Engineer: The target is a response regulator transcription factor from Tautonia, possibly just one domain of it, and the binder is a nanobody.

Target sequence: MFPHLLLAESDPSLRSILADYFASLGFQVETANDGLDCLDRLRSSQPEVIVIDADLAWGGGDGVLSLIHERQSQVPQAVIAIGTESPERLADRLGLSPQVCLSKPVHPSSLVIRIATQLFTTNLQTANMPAFR

Starting binder: QVQLQESGGGLVQAGGSLRLSCTASGRTGRLYVMGWFRQAPGKDREFVAAIRWDDGSTDNAGSVKGRFTISRDNAKNTVYLQMNSLKPEDTAVYYCAAVSIDEDDESEWYTYWGQGTQVTVSS

How does it sit?

Analyst: All structures and binding outcomes here are computed, not measured. Numbering is sequential along each chain, not an antibody scheme. The binder's V33, F37, F47, A50 and A97 surround the target's W58, in a loop. CDR3 lies against helical target residues including L36, L39, R43 and L67, while the binder's R52 pairs with the target's D62.

Engineer: Binder A50, in CDR2, packs against the target's W58. Can I order A50I without worrying about losing binding?

Analyst: No, predicted binding drops sharply. No reliable pose emerges, probably because isoleucine takes space the tryptophan needs.

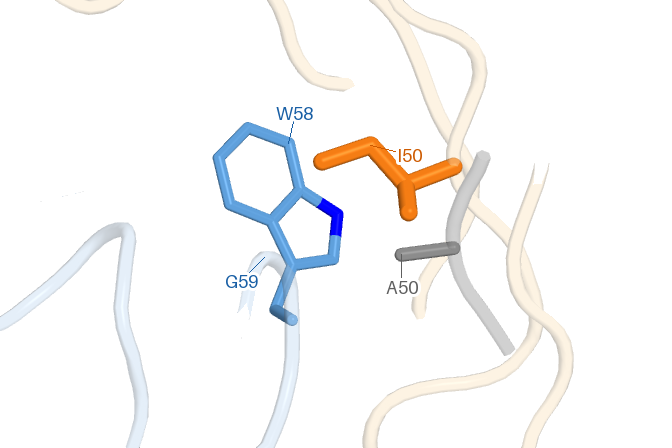
A50I beside target W58 and G59, with the old side chain gray, the new one orange and target residues blue. In every panel, a dashed line is a polar contact in that particular model; some don't hold up in repeat predictions, and the text doesn't count them.

Engineer: Binder G35, in CDR1, only grazes target W58. How would G35S change engagement?

Analyst: It greatly weakens predicted engagement, leaving the placement uncertain. Even a small side chain may crowd this spot.

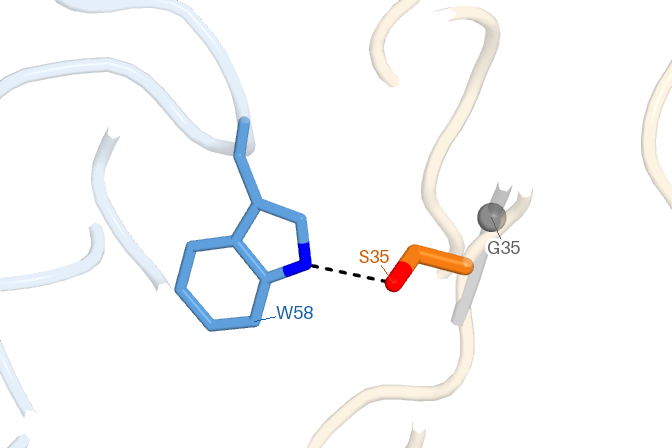
G35S with target W58.

Engineer: Binder V99, in CDR3, rests on target L36 and L39. If V99T were the only difference from the running best, would binding remain the same?

Analyst: No, it is predicted to increase, so V99T is carried forward. Threonine hydrogen-bonds to target W58, though binder D59 loses its bond to that residue's backbone. The likely benefit is a polar partner for the tryptophan at nearly valine's size.

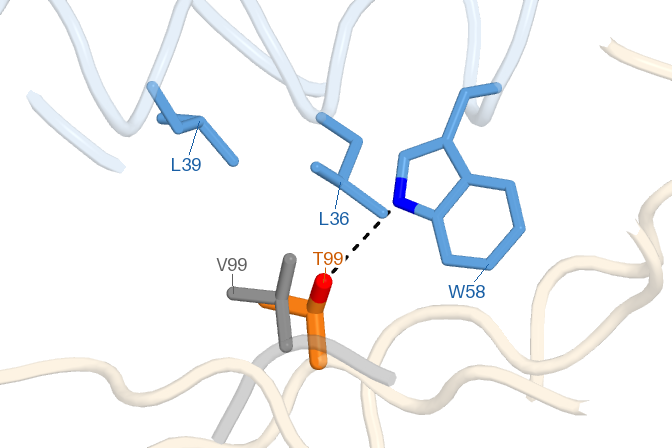
V99T with target L36, L39 and W58.

Engineer: Binder A97, also in CDR3, sits against target W58. Hypothetically, would A97G make binding worse or better?

Analyst: Worse, by prediction. Glycine hardly reaches the tryptophan, suggesting that alanine's methyl fills useful space.

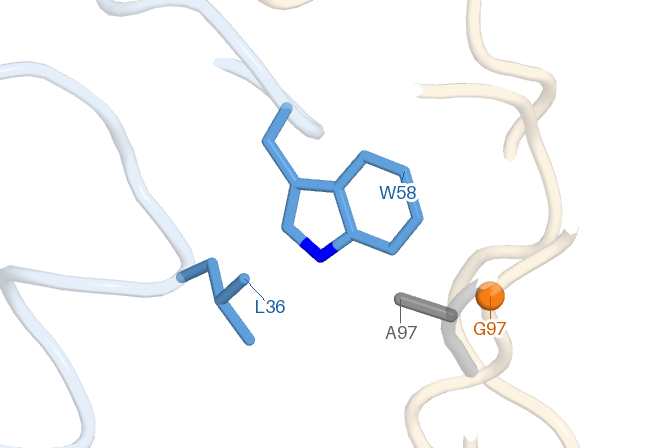
A97G with target L36 and W58.

Engineer: Binder Y32, in CDR1, contacts target G63 and L67 and hydrogen-bonds to the backbone of G63 and V64. Would Y32K hurt how it sticks?

Analyst: No real effect is predicted, so tyrosine stays. Lysine forms a salt bridge with target E70, which may offset the lost ring contacts. Binder D59 also regains its backbone bond, while binder R52 loses one to target G59.

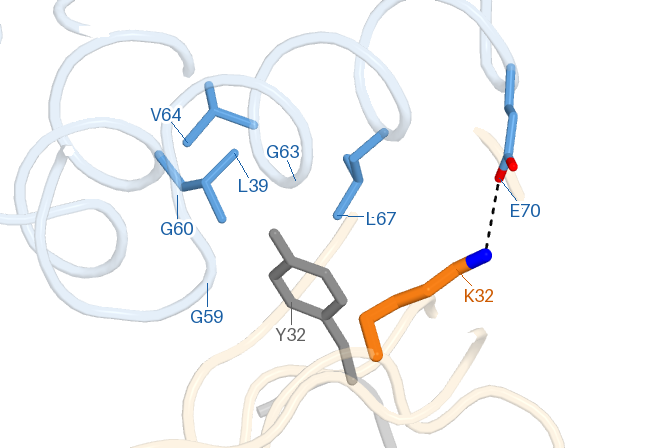
Y32K with target G63, V64, L67 and E70.

Engineer: Can I safely order Y32N, replacing that same tyrosine?

Analyst: No, expect a large drop in binding. Asparagine keeps only the contact with target L67, and binder T99 and R52 lose hydrogen bonds. It seems to offer neither tyrosine's broad packing nor lysine's compensating charge.

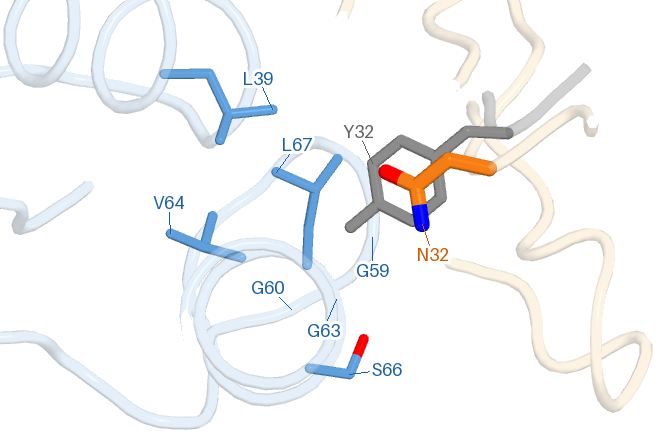
Y32N with target G63, V64 and L67.

Engineer: Binder R52, in CDR2, lies against target G59, bonds to its backbone and forms a salt bridge with D62. What would R52H do to engagement?

Analyst: It weakens it in the model. Histidine holds no lasting contact, presumably being too short and too rarely charged to replace arginine.

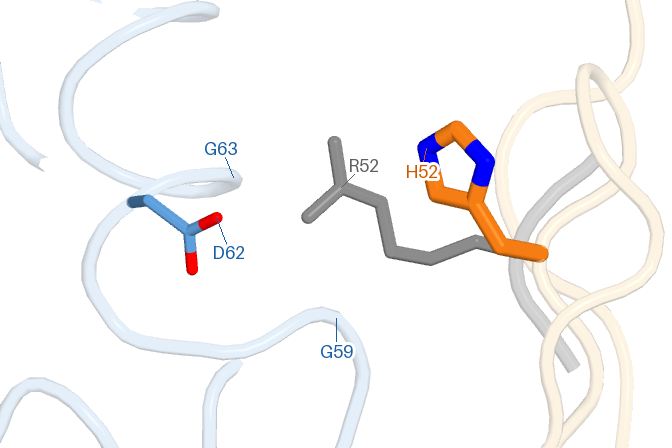
R52H with target G59, D62 and G63.

Engineer: Binder T111, in CDR3, touches target L36. With T111R alone, would binding match the running best?

Analyst: No, it is expected to decrease. Arginine keeps that contact and adds packing and a salt bridge with target D40, while binder Y32 loses its bond to target V64. The contacts don't clearly explain the decline.

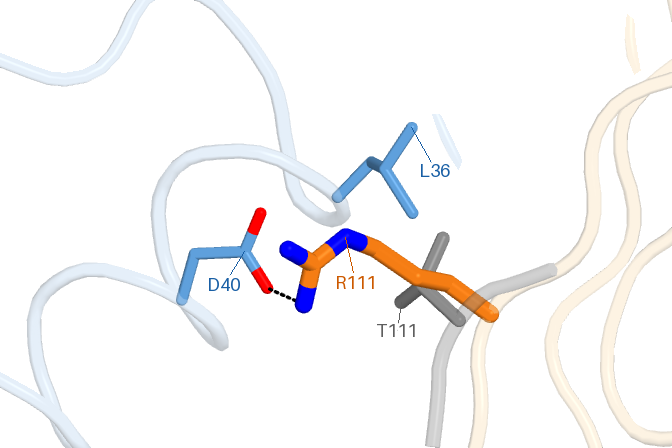
T111R with target L36 and D40.

Engineer: Back at the arginine that holds target G59 and D62, would R52S be worse or better?

Analyst: The prediction is worse. The binder adopts another pose, with the serine just brushing target S109. That suggests the arginine helps fix the orientation.

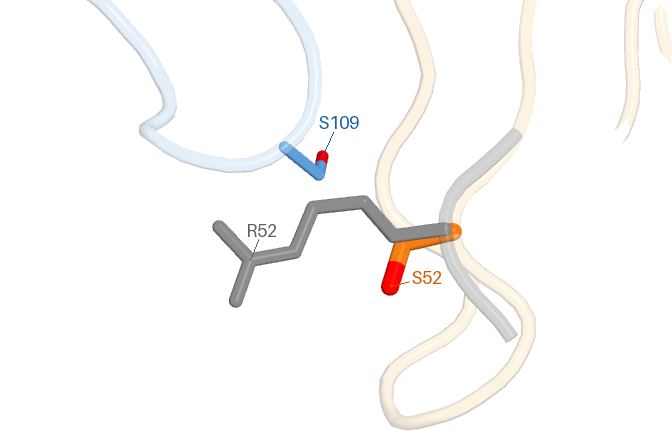
R52S with target S109, the old binder laid onto the new pose.

Engineer: Would R52N, replacing the same arginine, hurt binding?

Analyst: Yes, it's predicted to hurt badly, and no convincing pose remains. Asparagine can hydrogen-bond, but like histidine and serine it lacks the reach and charge that target D62 appears to need.

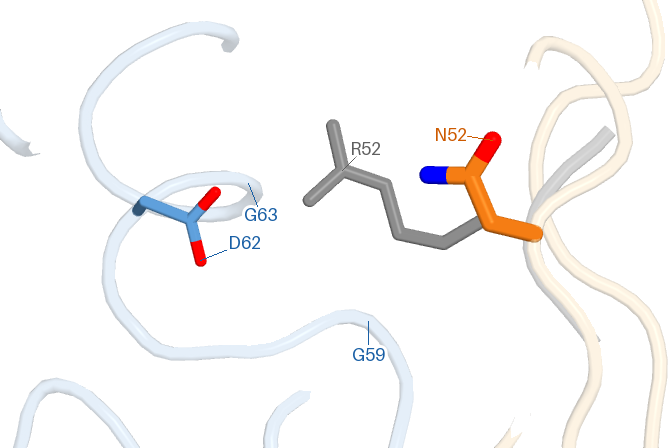
R52N with target G59, D62 and G63, the variant laid onto the earlier design's pose.

Engineer: Can I order G35I, at the glycine skimming target W58, without losing binding?

Analyst: No, modelled binding falls steeply, with no dependable pose. Polar serine and nonpolar isoleucine fare alike, pointing to a lack of room or a backbone that needs glycine.

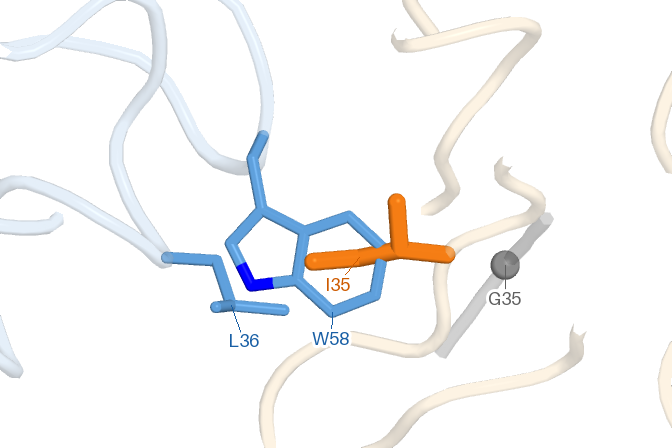
G35I with target L36 and W58, the variant laid onto the earlier design's pose.

Engineer: Binder T99 hydrogen-bonds to target W58. How would T99L affect engagement?

Analyst: Computed engagement is far weaker, and the pose is unresolved. Valine also lacks a hydroxyl yet docks, so leucine's larger size and different shape are the likelier problem.

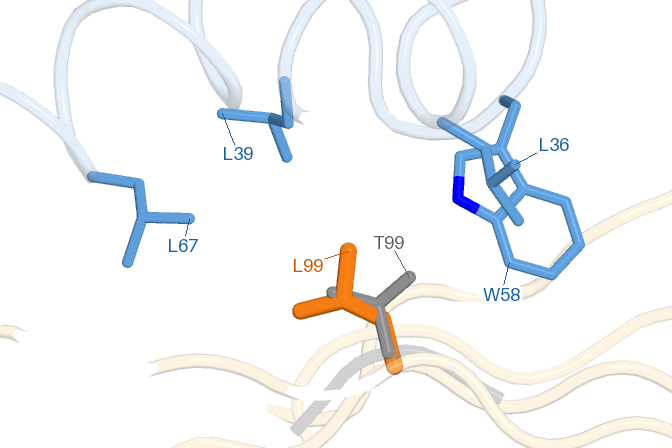
T99L with target L36, L39, W58 and L67.

Engineer: Binder E108, in CDR3, starts out paired with target R43 but has no stable contact in the running best. Would binding stay the same with E108D?

Analyst: No, it is predicted to rise greatly, and E108D joins V99T. Aspartate packs against target R43 and forms a salt bridge with it. Binder Y110 also settles on that arginine, and binder D59 regains its bond to target W58. The shorter side chain probably positions the same charge more steadily.

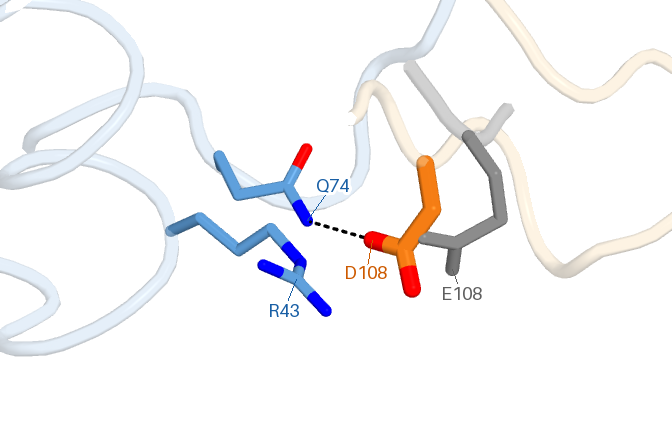
E108D with target R43 and Q74.

Engineer: Binder T111 now touches target L36 and hydrogen-bonds to D40. Would T111I be worse or better?

Analyst: Neither, by prediction, so threonine stays. Isoleucine packs against both residues, perhaps making up for the hydrogen bond. Binder Y32 again loses its bond to target V64, so that loss alone is unlikely to explain the T111R result.

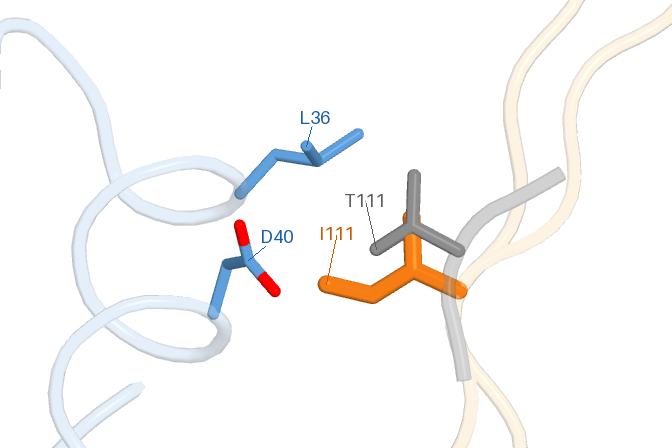
T111I with target L36 and D40.

Engineer: Binder R52 still holds target G59 and D62. Would R52S hurt with E108D in place?

Analyst: Yes, the predicted loss is large. The pose changes, putting the serine against target I113. The improved CDR3 apparently cannot substitute for this anchor.

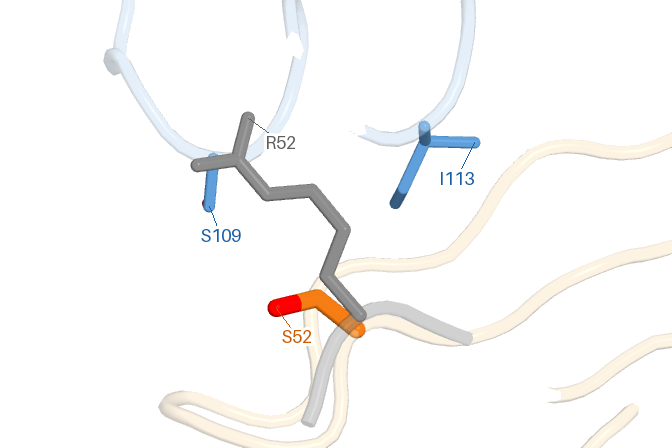
R52S with target S109 and I113, the old binder laid onto the new pose.

Engineer: Binder S57, in CDR2, makes no persistent target contact. Can I order S57R without risking binding?

Analyst: Yes, predicted binding improves, and S57R enters the running best. The new arginine bonds to the backbone of target G59 and forms a salt bridge with D62, likely reinforcing binder R52. Binder D59 and D102 gain hydrogen bonds too, though binder Y32 and W109 each give up a contact.

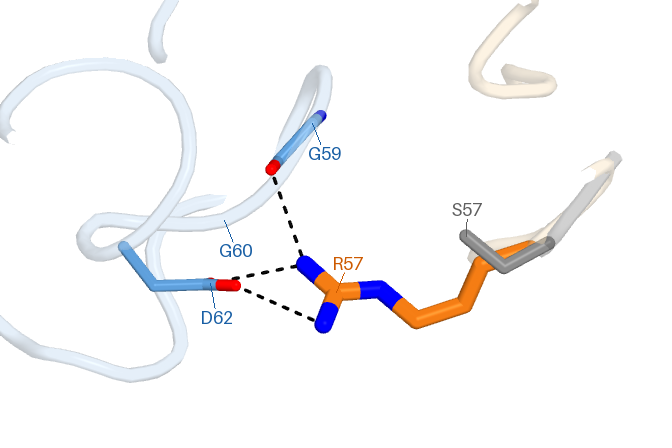
S57R with target G59, G60 and D62.

Engineer: Binder S107, in CDR3, bonds through its backbone to target Q74. How would S107G change engagement?

Analyst: Modelled engagement is about unchanged, so serine stays. Glycine makes no steady contact and nearby backbone bonds to target R71 disappear, but binder D108 gains a salt bridge with that arginine. The loop seems to trade one set of contacts for another.

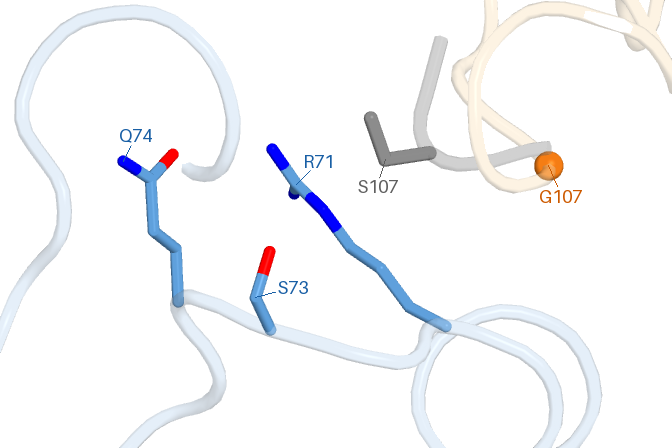
S107G with target R71, S73 and Q74.

Engineer: Which design comes out best overall?

Analyst: S57R+V99T+E108D, which has a confidently modelled interface and is predicted to bind far better than the start.

Final binder: QVQLQESGGGLVQAGGSLRLSCTASGRTGRLYVMGWFRQAPGKDREFVAAIRWDDGRTDNAGSVKGRFTISRDNAKNTVYLQMNSLKPEDTAVYYCAATSIDEDDESDWYTYWGQGTQVTVSS

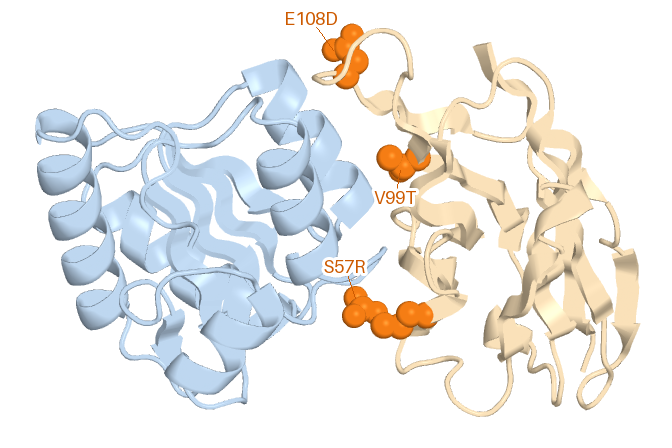
The final complex, with the target pale blue, the binder pale orange and side chains that differ from the start as orange spheres.

Engineer: So what does this target want from a binder?

Analyst: The predictions favor a close fit around target W58: binder G35, A50 and A97, with T99 supplying a hydrogen bond. At target G59 and D62 they favor long, positive side chains, binder R52 and R57. At target R43 they favor the short acid D108. Binder position 32 takes tyrosine or lysine, 111 threonine or isoleucine, and 107 serine or glycine. Binder F37, F47, I101 and W109 provide hydrophobic packing, though no step tests them.

The predictions argue against enlarging binder positions 35, 50 or 99, trimming A97, shortening R52, or placing asparagine at 32. They also disfavor arginine at 111, where a new salt bridge comes with weaker predicted binding.